The target is a PadR-family transcription regulator from Alphaproteobacteria, possibly just one domain of it. The binder, a nanobody, sits against a patch of helices and neighbouring loops. Every structure and outcome here is a computed prediction, untested in the laboratory.

Target sequence: MKRNRPLSSQAQDLLAILASAPNDWCYGYELMKATGIKSGTLYPVLMRLDERGLLESKWTPPDVEGKPPRHAYRLTDAGLKAAREVKASSPTLTSFKEQTA

Starting nanobody, numbered sequentially along its chain: QVQLVESVGGLVQPGDSLRLSCAASGPNVLIILMAWFRQVPGKEREFVSHINAIGRTKYADSVEGRFTISRDSAKRTVYLQMNTLAPEDTAAYYCAALGIGSGGYSDDSDFASWGQGTLVTVSS

Co-folded model of the target and the binder:
């Protein structure tokens, strides 16, 4: 049985940030900085979003020798849809640059 | 990397106010954190304030209550309102920024862009 619960405010913030650069992969550190969510909370929230099919992840190699590889995150199509619904209800949290044709 | 252009600083009297600004130009990326640092000659650069992508702010204890950081609605310009200035606030002030996709780690060396600095002098 699948429940359609509202996303937590922290999940909404993450969706908003990821949707602002939907073609770019974001590191967990960048998401922490962008949302203010600490690592001990951030990664469980990301895991729940992944379980819901709203984001995908991949490993990236370190760009500084001696540092560990890092997970990068991006929204799925379902995640982009969810983020647009969040944007409609909380526009002050998502200062996106939009282009008009 | 984004380029940062700081406003001209100034020479002011104790108790005066001064507003610094820092505008980002260059690549059209989300700037997730903008910060101010300062450096007194002969000392290490110290954190002053930052503001992140969702508007959360942080201040060094020495400036909290007197300084205010803010961003414009486009999030490409950051401001530092400095009130009740004192001689110990005399320093070169530097703007710093972190854009999404910069690959930084969680320490101060992870800021990808720095301004050239602007001098603020509070005379007695």
């Amino acid at each position: 049985m699948k429940r359609n619960r509202p996303l937590s405010s922290q999940a909404q913030d993450l969706l908003a940030i990821l949707a602002s650069a939907p073609n770019d992969w974001c590191y967990g550190y960048e998401l922490m900085k962008a949302t203010g969510i600490k690592s001990g909370t951030l990664y469980p929230v990301l895991m729940r979003l992944d379980e819901r099919g709203l984001l995908e992840s991949k490993w990236t190699p370190p760009d500084v020798e001696g540092k560990p590889p890092r997970h990068a995150y991006r929204l799925t199509d379902a995640g982009l849809k969810a983020a647009r619904e969040v944007k409609a209800s909380s526009p002050t949290l998502t200062s996106f640059k939009e282009q008009t044709a | 990397q984004v380029q940062l252009v700081e406003s001209v600083g100034g020479l002011v009297q104790p108790g005066d106010s001064l507003r610094l600004s820092c505008a980002a130009s260059g690549p059209n990326v989300l700037i997730i954190l903008m910060a101010w640092f300062r450096q007194v000659p002969g000392k290490e650069r110290e954190f002053v304030s930052h503001i992140n992508a969702i508007g959360r702010t942080k201040y060094a204890d020495s400036v909290e209550g007197r300084f205010t950081i803010s961003r414009d609605s486009a999030k490409r310009t950051v401001y530092l309102q400095m009130n009740t200035l004192a001689p110990e606030d005399t320093a070169a002030y530097y703007c710093a920024a972190l854009g999404i996709g910069s690959g930084g780690y969680s320490d101060d060396s992870d800021f990808a862009s720095w301004g050239q600095g602007t001098l603020v002098t509070v005379s007695s």

At the start, the binder's CDR1 loop lies against target Ser20, Glu30, Lys33, Ala34 and Lys97, and CDR2 touches Ile17. The CDR3 backbone hydrogen-bonds to target Glu30 and Arg70.

What does mutating Gly104 to Tyr do? This CDR3 glycine only brushes target Tyr29 and Arg70. The mutation is predicted to be harmless but no gain, so the starting design remains the baseline. The pose shifts, and a new backbone hydrogen bond to target Tyr29 may simply offset those lost to Glu30 and Arg70.

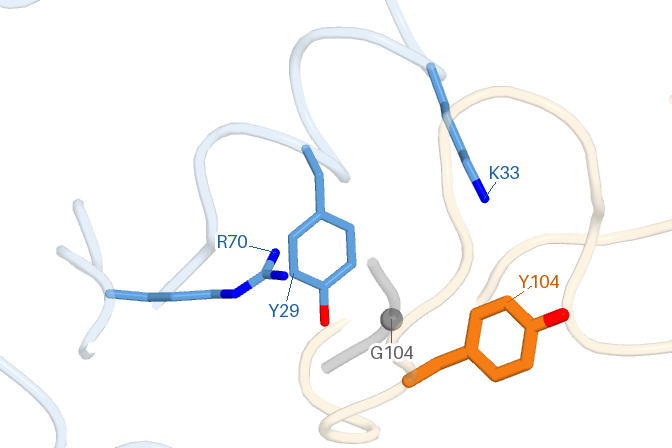
Gly104 to Tyr, with the old residue gray, the new one orange, and target Tyr29, Lys33 and Arg70 blue. Each close-up shows one of several predicted models, with close polar atoms joined by dashes; the description keeps to bonds found in a majority of the models.

How about Asn52 to Phe with Ala53 to Asp? In CDR2, Asn52 grazes target Ala34 and Thr35, and Ala53 grazes Ile17. The variant comes out behind in the prediction and has no reliable pose. A charge beside hydrophobic Ile17 could be the cause, though neither mutation is isolated.

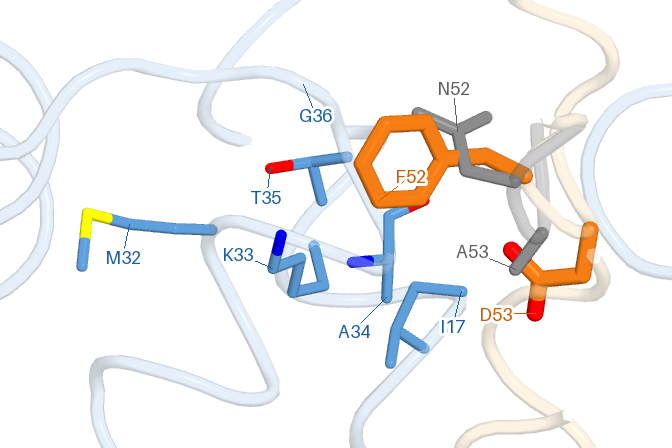
Asn52 to Phe and Ala53 to Asp, overlaid on the earlier pose near target Ile17, Ala34 and Thr35.

What follows from Ile32 to Tyr, Arg56 to Lys and Gly104 to Arg? Ile32 rests against target Glu30 and Ala34, Arg56 has no stable partner, and Gly104 skims Tyr29 and Arg70. Predicted binding is much weaker, with no dependable pose. Tyrosine may be too bulky at 32.

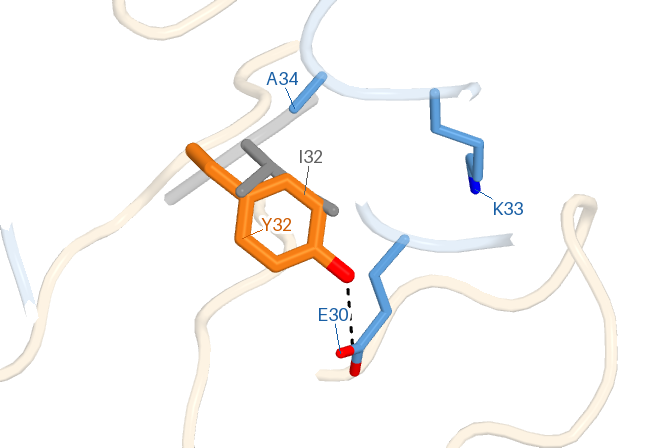
Ile32 to Tyr beside target Glu30, Lys33 and Ala34.

What about Ile32 to Leu with Leu98 to Ala? Ile32 meets target Glu30 and Ala34, while Leu98 in CDR3 lies against Lys33. Predicted binding is stronger, and this becomes the baseline. In a shifted pose, Leu32 adds contact with target Lys33, which Ala98 still touches. Binder Asn52 and Ala53 now hydrogen-bond to the backbone of target Thr35 and Ala34, respectively, which plausibly outweighs the bonds CDR3 loses to Glu30 and Arg70.

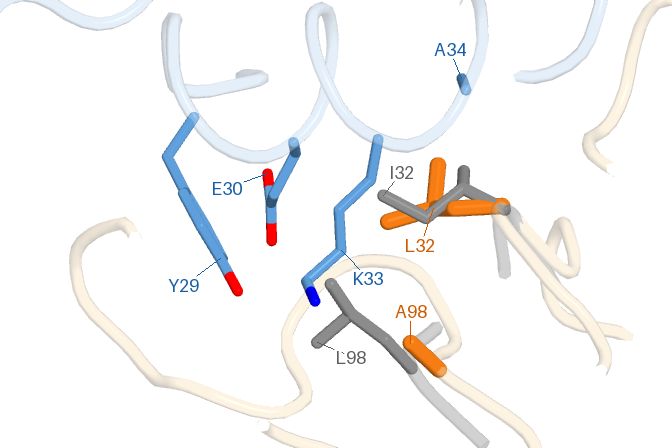
Ile32 to Leu and Leu98 to Ala beside target Glu30, Lys33 and Ala34.

How does Leu32 to Gln fare alone? The leucine nestles against target Glu30, Lys33 and Ala34. The mutation is predicted to be very harmful, leaving no trustworthy pose. Glutamine is similar in size but polar, so this spot probably needs a hydrophobic side chain.

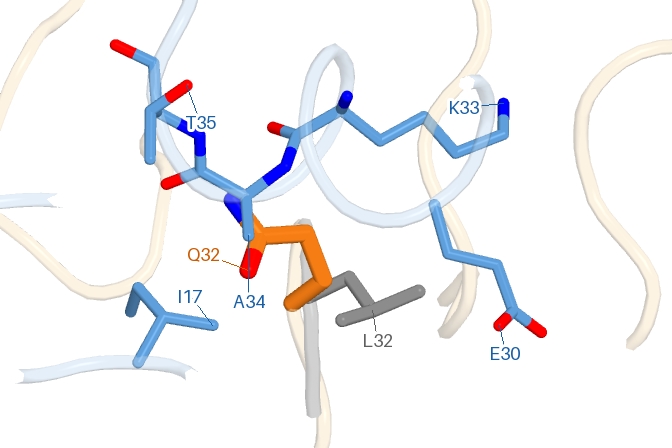
Leu32 to Gln, overlaid on the earlier pose near target Glu30, Lys33 and Ala34.

What comes of Ile54 to Val, Tyr105 to Gly and Ser106 to Pro? Ile54 contacts target Asp13, Ile17 and Thr35, Tyr105 leans on Arg70, and Ser106 grazes Tyr29. The variant comes out ahead in the prediction, and all three mutations carry forward. Val54 keeps the old contacts and adds a backbone hydrogen bond to target Ala34. Pro106 settles against target Tyr29, and the backbones of Gly103 and Gly105 bond to Lys33, from which Ala98 recedes. Glycine and proline may help CDR3 curl around that lysine, but credit cannot be divided.

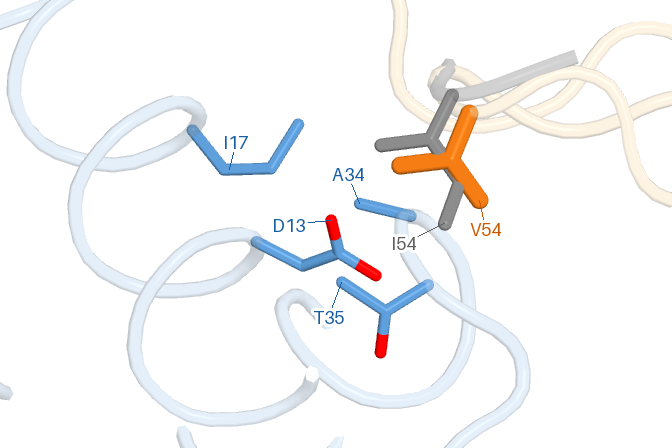
Ile54 to Val among target Asp13, Ile17, Ala34 and Thr35.

Where do Leu33 to Ser, Asn52 to Lys and Gly101 to Met lead? Binder Leu33 touches target Lys33, Asn52 bonds to Thr35, and Gly101's backbone bonds to Glu30. Predicted binding is far weaker and the pose is uncertain. Lysine may be repelled by target Lys33, or methionine may distort CDR3.

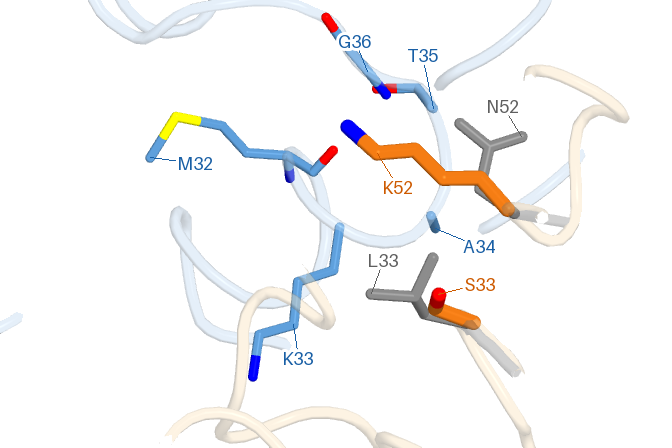
Asn52 to Lys and Leu33 to Ser, overlaid on the earlier pose near target Lys33 and Thr35.

What is the effect of Leu32 to Tyr, Val54 to Tyr and Asp107 to Tyr? Leu32 contacts target Glu30 and Ala34, Val54 sits among Asp13, Ile17 and Thr35, and Asp107's backbone bonds to Lys33. The variant falls far behind in the prediction and cannot be placed reliably. Large rings probably crowd the spaces at 32 and 54.

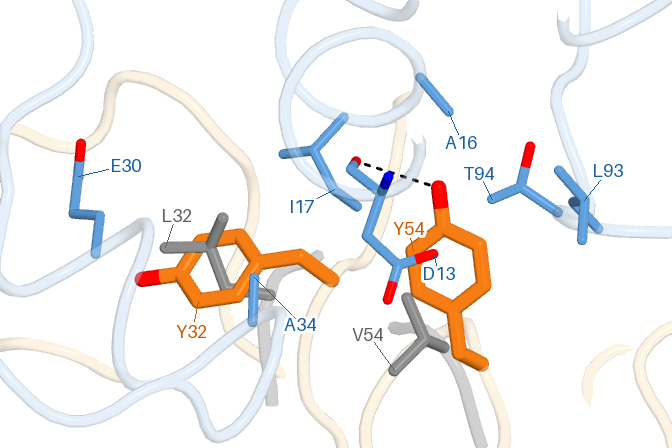
Val54 to Tyr and Leu32 to Tyr near target Asp13, Ile17, Glu30 and Ala34.

And Arg56 to Tyr, Ala98 to Ser and Gly105 to Leu? Arg56 now bonds to target Thr35's backbone, while Ala98 brushes Lys33 and Gly105 bonds to it. Together they are predicted to be very harmful. The new residues make only glancing contact, and positions 103, 105 and 107 lose their bonds to target Lys33, perhaps because leucine cannot adopt glycine's backbone shape.

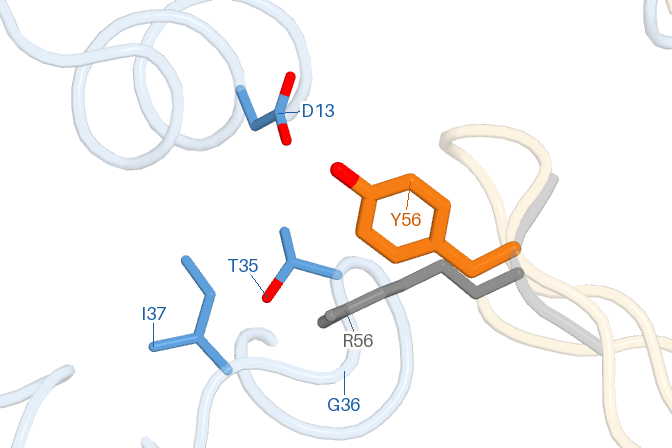
Arg56 to Tyr near target Asp13, Thr35 and Gly36.

What changes with Leu33 to Ile and Asn52 to Ile? Leu33 touches target Lys33, and Asn52 lies against Ala34 and Thr35, bonding to the latter. Predicted binding is about the same, and the baseline stays. Both isoleucines preserve the packing, suggesting that hydrophobic contact can stand in for asparagine's hydrogen bond.

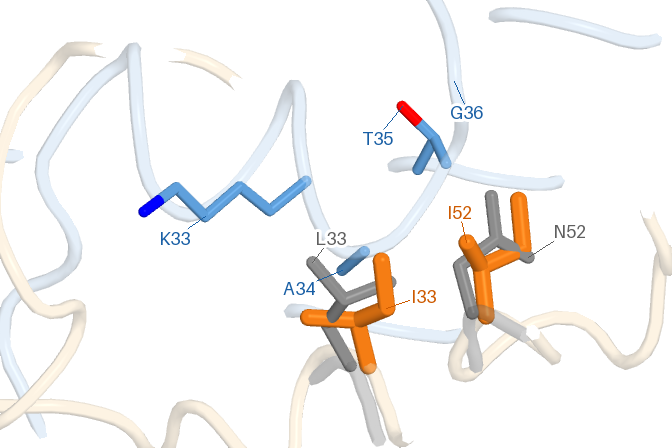
Asn52 to Ile and Leu33 to Ile beside target Lys33, Ala34 and Thr35.

How do Leu32 to Glu, Arg56 to Gly and Gly103 to Tyr fare? Leu32 rests on target Glu30 and Ala34, Arg56 bonds to Thr35, and Gly103 bonds to Lys33. The prediction puts this variant far behind, without a credible pose. Repulsion between the new glutamate and target Glu30 may contribute.

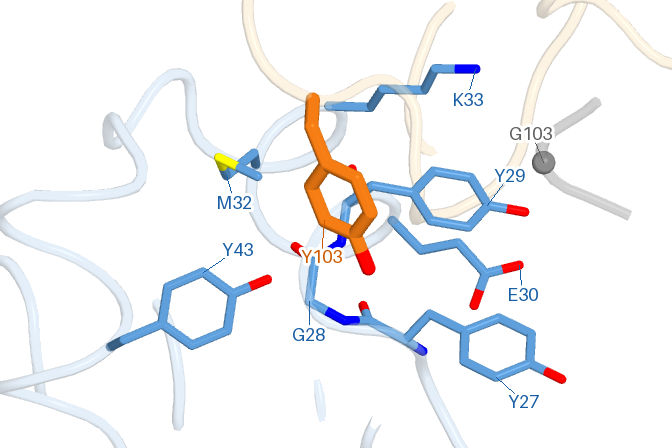
Gly103 to Tyr, overlaid on the earlier pose near target Tyr29, Glu30 and Lys33.

What does Asn52 to Tyr do by itself? The asparagine touches target Ala34 and Thr35 and bonds to Thr35's backbone. The mutation is predicted to be helpful and joins the baseline. Tyr52 gives up that bond but spreads along target Lys33 through Gly36, and Leu32 takes over from binder Leu33 against Lys33. Broader packing likely explains the gain, and hints that Asp53 was the trouble in the earlier Phe52 variant.

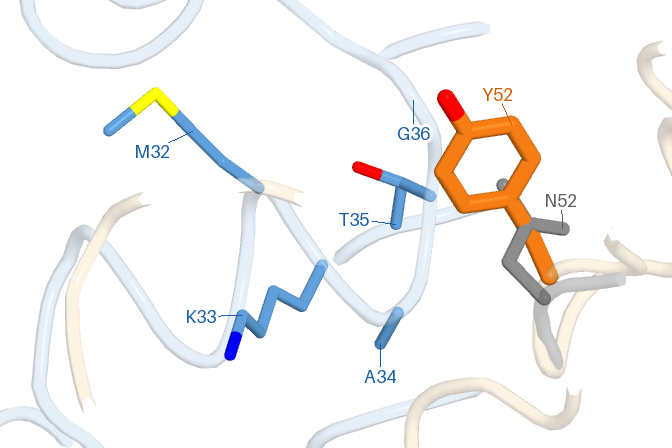
Asn52 to Tyr alongside target Met32 through Gly36.

What about Tyr52 to Gln, Ala98 to Leu and Gly105 to Gln? Tyr52 covers target Lys33 through Gly36, Ala98 skims Lys33, and Gly105 bonds to it. Predicted binding is much weaker. The pose shifts, with Gln52 bonding to target Thr35, Leu98 meeting Lys33, and Gln105 lying against Lys67 and Arg70. Narrower coverage at 52 and the loss of Ala53's hold on target Ala34 may outweigh these contacts.

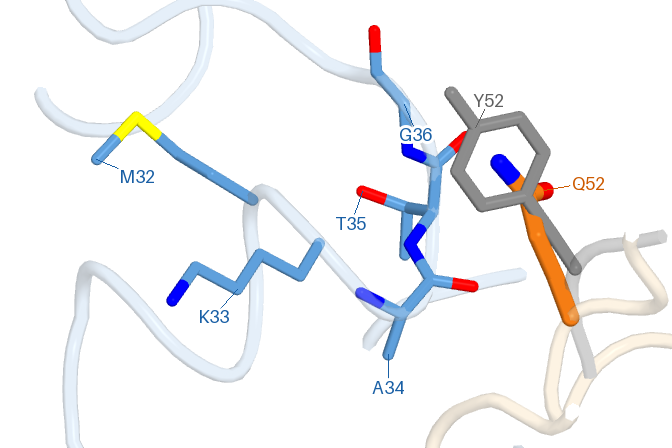
Tyr52 to Gln alongside target Met32 through Gly36.

What happens with Leu32 to Arg and Val54 to Met? Leu32 contacts target Glu30, Lys33 and Ala34, while Val54 touches Asp13, Ile17 and Thr35 and bonds to Ala34. The pair is predicted to be very harmful, and no clear pose emerges. Both longer side chains may overfill their spaces.

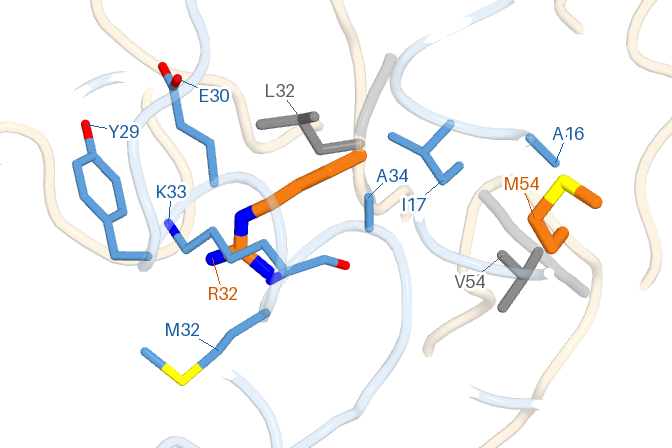
Val54 to Met and Leu32 to Arg, overlaid on the earlier pose near target Ile17, Glu30 and Ala34.

And Ala53 to Gly, Arg56 to Lys and Gly103 to Met? Ala53 touches and bonds to target Ala34, and Gly103 bonds to Lys33. Arg56 bonds to target Thr35 and now forms a salt bridge with Asp13. Predicted binding is far weaker. Lysine keeps the positive charge, and without a reliable pose the cause is unclear.

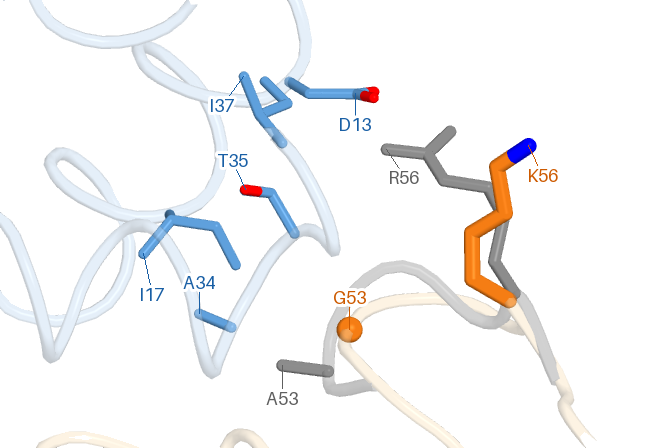
Arg56 to Lys and Ala53 to Gly, overlaid on the earlier pose near target Asp13, Ala34 and Thr35.

What results from Leu30 to Phe, Leu33 to Ile and Arg56 to Glu? Leu30 rests on target Ala21, Leu33 grazes Lys33, and Arg56 holds Asp13 and Thr35. The variant comes out far behind in the prediction. In a shifted pose, Phe30 meets target Ile17 and Ala34, Ile33 has no steady contact, and Glu56 forms a salt bridge with Lys33. Tyr52 loses target Ala34 through Gly36, possibly because the charge reversal pulls CDR2 out of place.

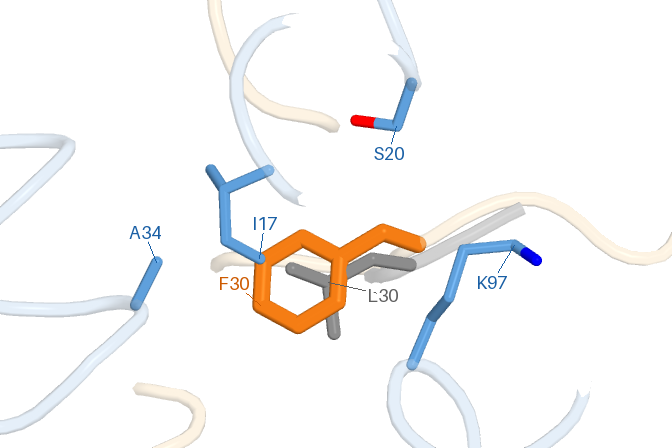
Leu30 to Phe near target Ile17, Ser20 and Ala34, with the old binder overlaid on the new pose.

The best design overall carries Ile32 to Leu, Asn52 to Tyr, Ile54 to Val, Leu98 to Ala, Tyr105 to Gly and Ser106 to Pro. It comes out far ahead of the start in the prediction, with a confidently modelled interface.

Its sequence: QVQLVESVGGLVQPGDSLRLSCAASGPNVLILLMAWFRQVPGKEREFVSHIYAVGRTKYADSVEGRFTISRDSAKRTVYLQMNTLAPEDTAAYYCAAAGIGSGGGPDDSDFASWGQGTLVTVSS

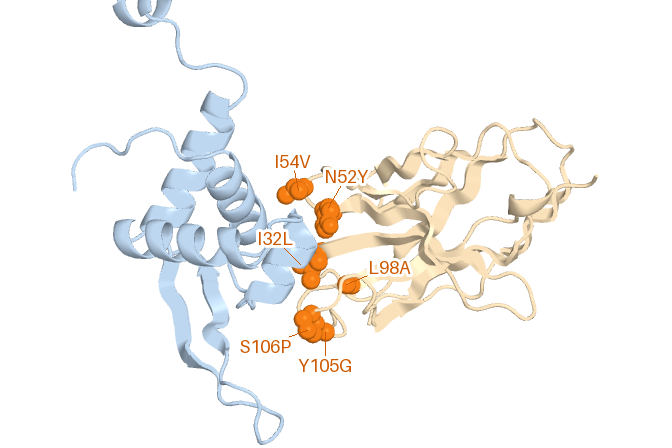
The final complex, with the target pale blue, the binder pale orange and side chains that differ from the start as orange spheres.

So what does this target want from a binder? The predictions favor surrounding target Lys33, Ala34 and Thr35. In CDR1, that means hydrophobic Leu32. In CDR2, it means a broad tyrosine ring at 52, compact Ala53 and Val54 with their backbones bonded to target Ala34, and Arg56 reaching Asp13. In CDR3, Pro106 rests on target Tyr29, but backbone does much of the work: Gly101 bonds to target Glu30, while Gly103, Gly105, Asp107 and Asp110 bond to Lys33.

The clearest thing to avoid is a polar side chain at binder position 32. The predictions also disfavor bulk or charge there, large residues at 54, and replacing Arg56 or the glycines at 101, 103 and 105, though that evidence comes only from combined mutations.